The starting design is a 118-residue nanobody that rests its three binding loops, CDR1 to CDR3, against the helices of a death-on-curing family toxin, from a type II toxin-antitoxin system of Gammaproteobacteria.

Target: MIDLDDLTHLTALEIRAIHDSILMGNPGLKGSRPDLSVDSLIGRIHTNLAYQPAASIAEVAALYAEVIARGHVFNDGNKRTALVCMLTFLDLNGYTLKADQNAVADQMVDLAEGKLGRQLFSTWLAPKLLSH

Starting nanobody: QVQLVEYGGGSVQAGGYLRLSCVASGSITRFFTMGWYRQAPGKERELVASIYLGILTNYADSVKGRFTISRDNAKNTVYLQMNSLKPEDTAVYYCAANPGIGPDPDYWGQGTQVTVSS

Modelled complex:
Amino acid sequence: MIDLDDLTHLTALEIRAIHDSILMGNPGLKGSRPDLSVDSLIGRIHTNLAYQPAASIAEVAALYAEVIARGHVFNDGNKRTALVCMLTFLDLNGYTLKADQNAVADQMVDLAEGKLGRQLFSTWLAPKLLSH
Amino acid sequence: QVQLVEYGGGSVQAGGYLRLSCVASGSITRFFTMGWYRQAPGKERELVASIYLGILTNYADSVKGRFTISRDNAKNTVYLQMNSLKPEDTAVYYCAANPGIGPDPDYWGQGTQVTVSS
Repeated sequence: MIDLDDLTHLTALEIRAIHDSILMGNPGLKGSRPDLSVDSLIGRIHTNLAYQPAASIAEVAALYAEVIARGHVFNDGNKRTALVCMLTFLDLNGYTLKADQNAVADQMVDLAEGKLGRQLFSTWLAPKLLSH
Repeated sequence: QVQLVEYGGGSVQAGGYLRLSCVASGSITRFFTMGWYRQAPGKERELVASIYLGILTNYADSVKGRFTISRDNAKNTVYLQMNSLKPEDTAVYYCAANPGIGPDPDYWGQGTQVTVSS
């Protein structure tokens, strides 16, 4: 079983780099909102884990997706940035998500809109994670 | 350290198709991003398509709906299926890869020529 206290987490620079790469070749708005920072997203993830320790890597992955999708830090691409950051976090920790791409997109929309809670999303994720 | 080798380039008539492949080998066994860039004579190199972790794709607007990128992570191979080819797709196509998190490729292939004639 993986040690949930010894996970490799994303840095603010890595989240920014992922967001900027998602916008590559796309005419959408680049950058983050001037009054918000990507550091606040990572801070919120760590604060949540401190107050509500996760029981599984799926719960930590779901927290990444929720915080980034709802964080309103970026002018464009928050849901896609959240998804890619979650997938990157999983890969850094030895897991690959195996799921239908349309199903993943639907879950991300529902998560971002608040129609799907983080705990139910993690339950959906868990059986679809394959270890390396 | 890392070698990227492109295959599948050549000449076709407009409306035709080609499938490019790129095999990564060497000391680095995992890449977050693999992709395709192209450079026509007298123009700057531009992104054509990229794929992150084998799932998330990006395409240049000029190729959306006609080109499809895919990846076999077990083989460290990325593919570009090019359909409905146009003369303006004529260029040297380069495979590119990034083992780290970020938008810019760290490694480049030697390039393969794609020529689309009227």

Every structure and binding effect here is computed, not measured. Numbering runs sequentially along each chain, without an antibody scheme.

In CDR1, R30 forms a salt bridge with target D91, and F32 lies against target T88, D91 and L92. In CDR2, Y52 touches target V84 and hydrogen-bonds to target T88. CDR3 sets I101 against target E14, I18 and T88, and P103 against target S21, while framework L47 meets target M24. Each design below mutates the parent sequence, meaning the best nanobody so far, and is compared with it.

## Design 1

Problem: What do F32R in CDR1 and L56Y in CDR2 do?

Solution: They are predicted to boost binding greatly, and both enter the parent sequence. R32 trades aromatic packing for a salt bridge with the acidic target D91. L56 only grazes target R80, whereas the larger Y56 covers target I22, R80 and V84. The nanobody shifts, bringing I55 onto target L97 and letting D104 hydrogen-bond to target S21. Either mutation could drive the gain.

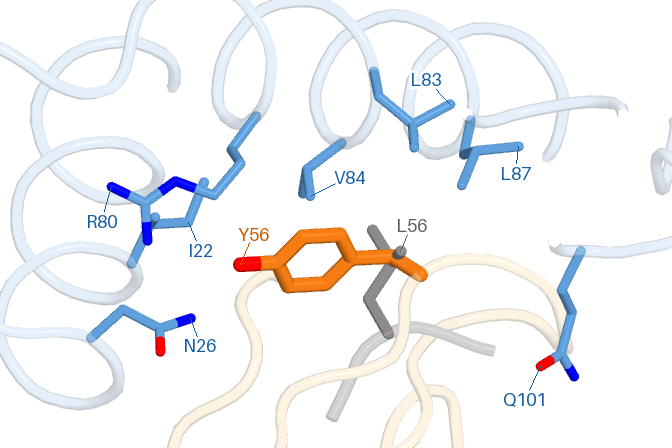
L56Y near target I22, R80 and V84, with the old side chain gray, the new one orange and target residues blue. Only one of the repeated predictions is pictured each time, with dashes for its possible hydrogen bonds; the text counts only contacts that most of the models share.

## Design 2

Problem: How do Y59S in CDR2 and I101T in CDR3 fare?

Solution: They are expected to hurt badly, and no reliable binding arrangement emerges. In the parent sequence, Y59 hardly reaches target N26, but I101 nestles against target I18, T88 and L92. A smaller, polar threonine may suit that largely nonpolar patch poorly.

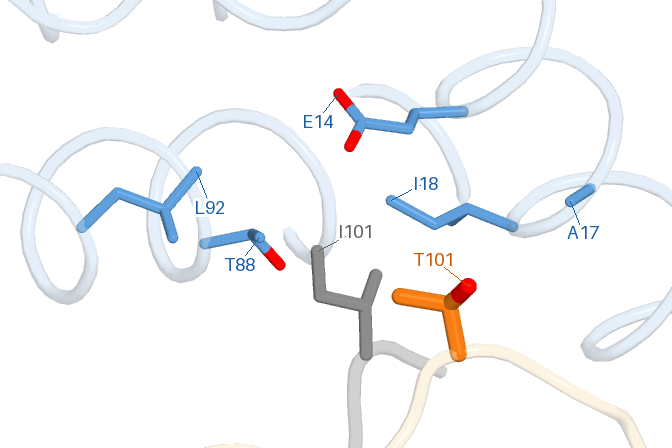
I101T overlaid on the parent's pose, near target I18, T88 and L92.

## Design 3

Problem: What about Y52H with I101L?

Solution: This design comes out far behind in the prediction, with its placement uncertain. Histidine may not reproduce Y52's reach to target V84 and T88, and leucine, though still hydrophobic, branches differently from I101.

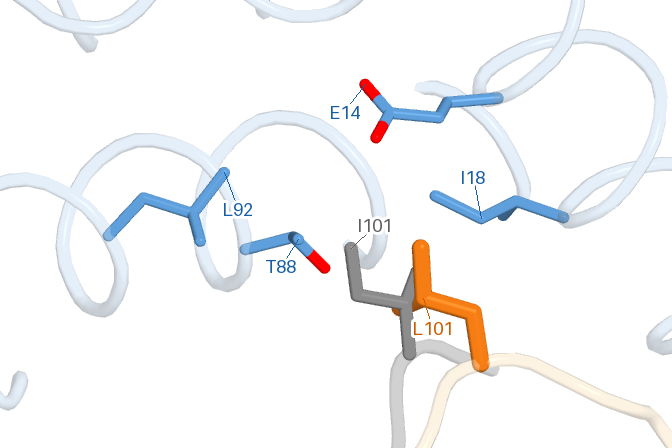
I101L overlaid on the parent's pose, near target E14, I18, T88 and L92.

## Design 4

Problem: What follows from I55V and T57I, both in CDR2?

Solution: The nanobody is predicted to bind more tightly and becomes the parent sequence. V55 keeps target L87, L97 and V104 but gives up L83 and A99. Where T57 only brushes target Q101, I57 lies against it and adds a backbone hydrogen bond, which may outweigh that loss. Binder D104 also settles against target S21.

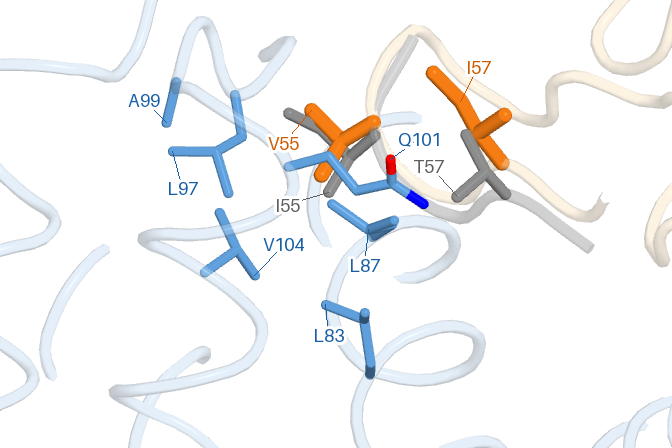
I55V and T57I beside target L87, L97, Q101 and V104.

## Design 5

Problem: How does the nanobody respond to Y52V and I57S?

Solution: Predicted binding is much diminished. V52 loses tyrosine's hydrogen bond to target T88 and scarcely reaches V84. S57 hydrogen-bonds to target Q101 but no longer packs there, so both side chains may be too small. Binder R30 gains target H132, while D104 loses its packing against target S21.

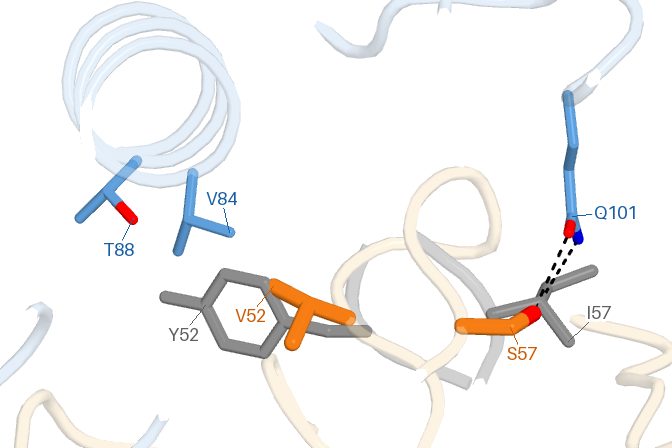
Y52V and I57S beside target V84, T88 and Q101.

## Design 6

Problem: What happens with L53K and Y56H in CDR2?

Solution: The pair is predicted to be very damaging, leaving no dependable model of the complex. Lysine puts a charge where L53 meets target L87 and D91, and any attraction to that aspartate seems insufficient. Histidine offers target R80 and V84 a smaller, more polar ring than Y56.

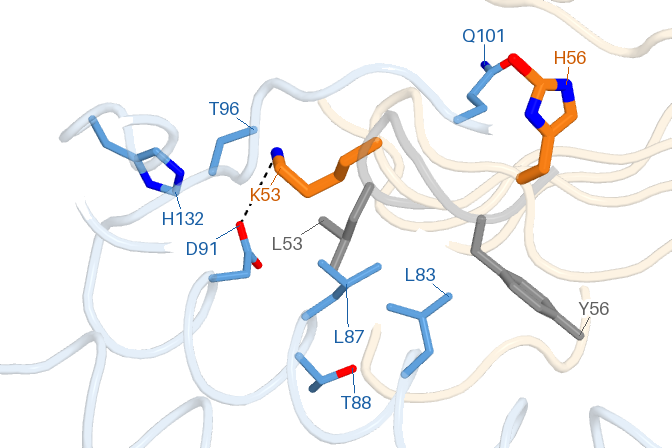
L53K and Y56H near target L83, L87 and D91.

## Design 7

Problem: Where does combining Y52V and I101L lead?

Solution: The design is predicted to bind far more weakly. V52 again loses the hydrogen bond to target T88, while L101 keeps target E14 and T88 but lets go of the hydrophobic I18 and L92. The nanobody also shifts, suggesting that these side chains help seat it.

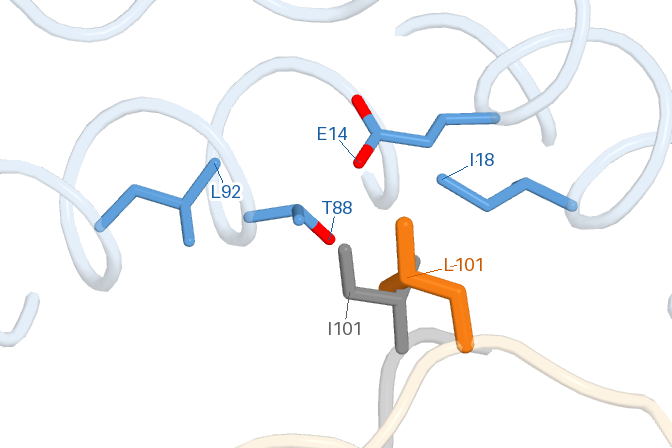
I101L beside target E14, I18, T88 and L92.

## Design 8

Problem: What do R32P in CDR1 and P103V in CDR3 bring?

Solution: They are expected to hurt considerably. V103 adds a backbone hydrogen bond to target S21 and contact with I22, but P32 makes no lasting contact. Losing the salt bridge to target D91, or altering the loops by exchanging prolines, may cost more than valine adds.

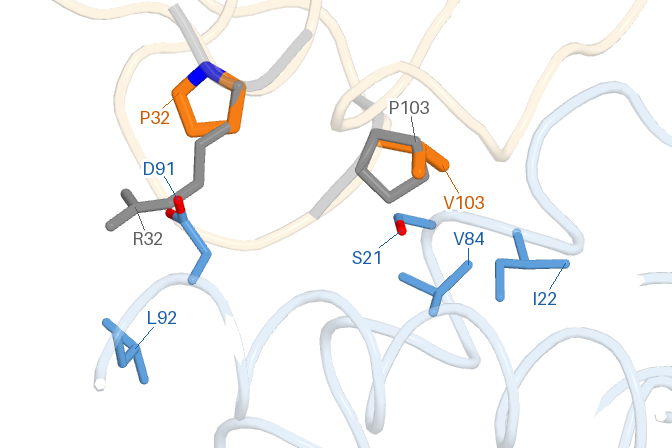
P103V and R32P near target S21, I22 and D91.

## Design 9

Problem: How do R32W and I57T compare with the parent sequence?

Solution: They fall far behind in the prediction, which cannot place the nanobody with confidence. Tryptophan lacks the charge to pair with target D91, and threonine may give up I57's hold on target Q101.

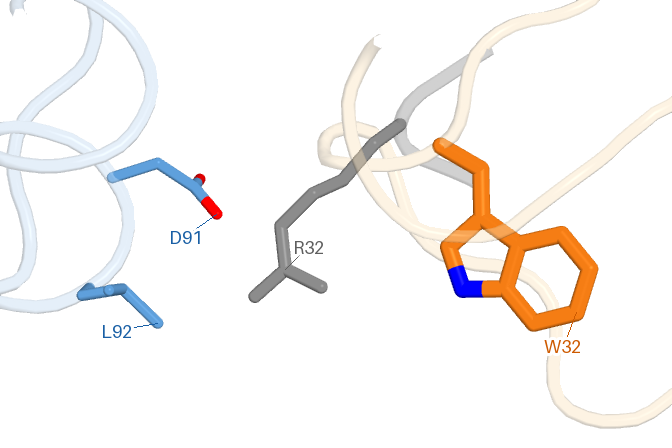
R32W overlaid on the parent's pose, near target D91 and L92.

## Design 10

Problem: What if CDR3 takes I101N and G102T?

Solution: Much weaker binding is predicted, without a trustworthy pose. Asparagine brings a polar amide to where I101 meets target I18 and L92. G102 only skims target I18 and S21, so its value may lie in compactness or backbone freedom.

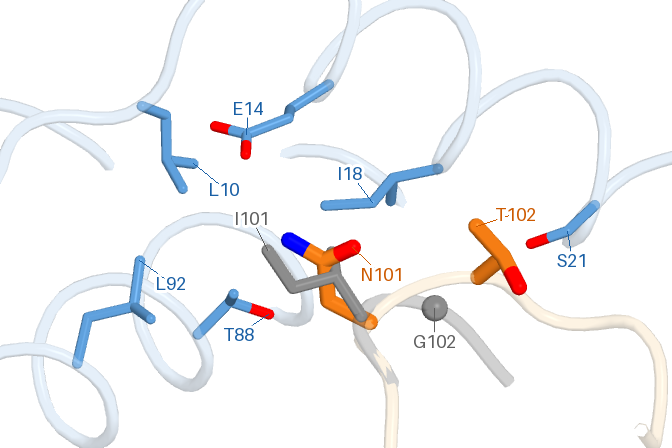
I101N and G102T overlaid on the parent's pose, near target I18, S21 and L92.

## Design 11

Problem: What is the effect of R32F with V55Y?

Solution: These mutations are predicted to diminish binding sharply. F32 regains its original packing at the expense of the salt bridge. Y55, perhaps too bulky for the patch at target L87, L97 and V104, lies against Q101 instead. Binder Y56, I57 and D104 lose their packing against target R80, Q101 and S21, respectively.

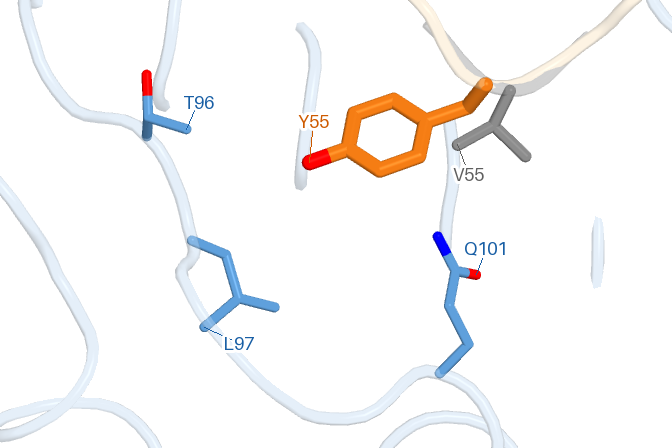
V55Y near target T96, L97 and Q101, with the parent overlaid on the new pose.

## Design 12

Problem: How do V55I in CDR2 and D104H in CDR3 play out?

Solution: They are expected to help, and both join the parent sequence. The restored isoleucine reaches target A99 again while keeping L87, L97 and V104. Binder H104 rests against target S21, as aspartate does. Fuller hydrophobic packing is a plausible reason; the contacts do not show what histidine contributes.

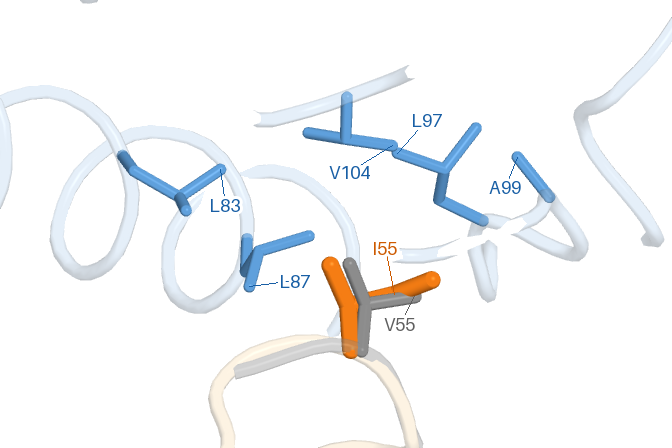
V55I beside target L87, L97, A99 and V104.

## Design 13

Problem: What comes of I55D and H104L?

Solution: The prediction puts this design far behind. L104 still meets target S21, but D55 only grazes target L97 and Q101, probably because burying a charge among nonpolar side chains is costly. Binder Y56 and I57 also stop packing against target R80 and Q101.

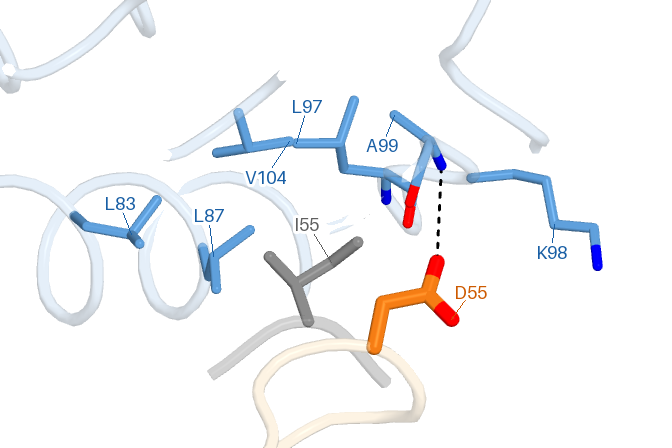
I55D near target L87, L97, A99 and V104.

## Design 14

Problem: How does CDR3 fare with I101F and H104N?

Solution: The nanobody is predicted to bind more weakly, for reasons the contacts leave unclear. F101 touches the same target residues as isoleucine, N104 adds a backbone hydrogen bond to target S21, and binder P103 gains target I22.

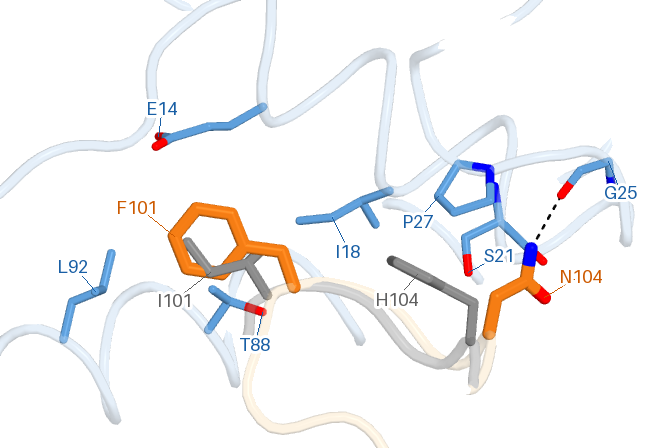
I101F and H104N beside target E14, I18, S21, T88 and L92.

## Design 15

Problem: What do R32G and G102L do together?

Solution: They are predicted to be highly damaging, and the docking becomes uncertain. Glycine cannot replace R32's salt bridge to target D91, while leucine may crowd CDR3 near target I18 and S21.

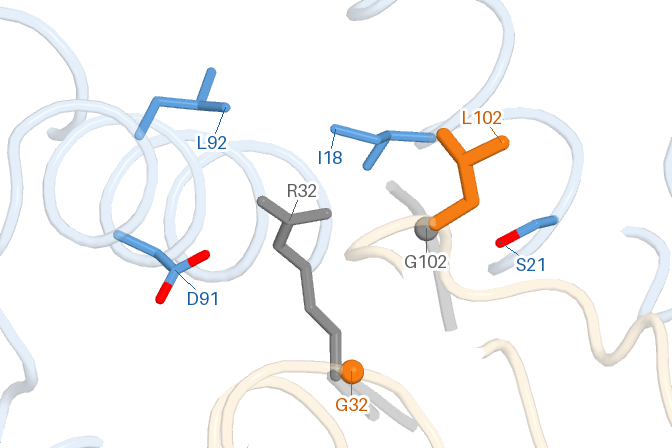
G102L and R32G overlaid on the parent's pose, near target I18, S21 and D91.

## Design 16

Problem: And Y52A paired with G102S?

Solution: Expected binding drops steeply, with no convincing pose. Alanine removes the ring and hydroxyl that engage target V84 and T88. Even a small serine might disturb CDR3, though its effect cannot be separated here.

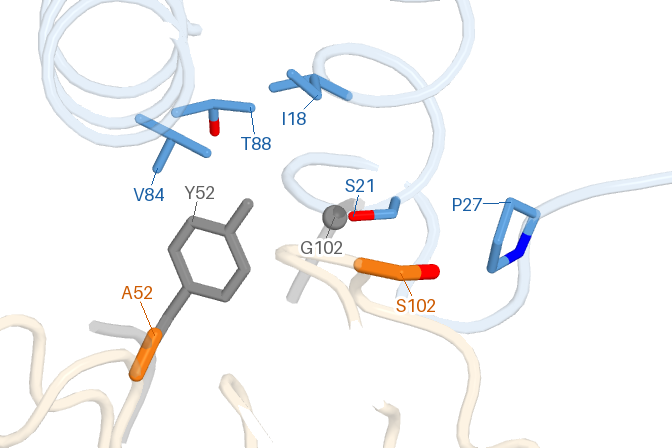
Y52A and G102S overlaid on the parent's pose, near target I18, S21, V84 and T88.

## Design 17

Problem: What results from R32Y and Y56L?

Solution: The pair is expected to hurt greatly. Y32 hydrogen-bonds to target D91 and touches L92, but offers no charge pairing. L56 contacts target S21 and I22, leaving R80 and V84. The nanobody shifts, separating L53 from target L87 and I55 from target L97 and A99, which likely adds to the cost.

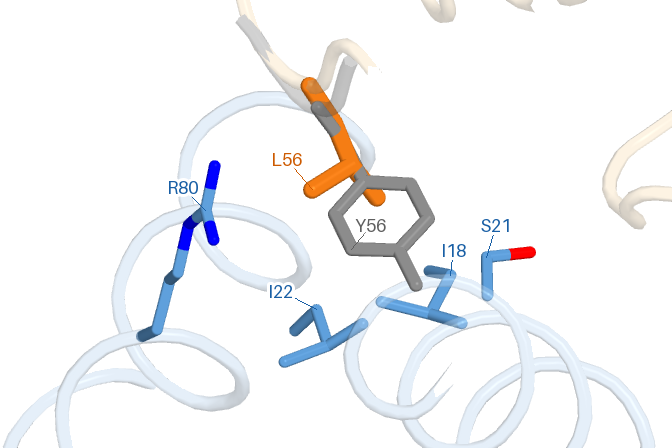
Y56L near target S21, I22 and R80, with the parent overlaid on the new pose.

## What the target wants

Design 12 is the best overall, with a confidently modelled interface and far better predicted binding than the start. It carries F32R, L56Y, T57I and D104H.

Final nanobody: QVQLVEYGGGSVQAGGYLRLSCVASGSITRFRTMGWYRQAPGKERELVASIYLGIYINYADSVKGRFTISRDNAKNTVYLQMNSLKPEDTAVYYCAANPGIGPHPDYWGQGTQVTVSS

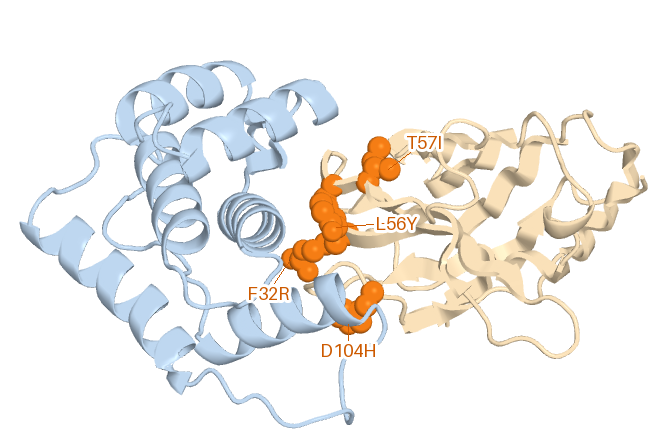
The final complex, with the target pale blue, the nanobody pale orange and side chains that differ from the start as orange spheres.

Because mutations come in pairs, preferences at single positions are inferences. The predictions favor positive charge beside target D91, supplied by binder R30 and R32. In CDR2, they favor tyrosines: Y52 for target V84 and T88, and Y56 for target I22, R80 and V84. Aliphatic side chains fill in around them, with L53 on target L87, I57 on target Q101, and isoleucine or valine at 55 against target L87, L97 and V104.

In CDR3, they favor I101 against target E14, I18, T88 and L92, followed by glycine. P103 ends up on target V84 and H104 on target S21, where the preferred chemistry is less clear. The predictions argue against removing the binder's charge at 32, shrinking either tyrosine, putting an acid or a large ring at 55, or replacing I101, even with another hydrophobic residue.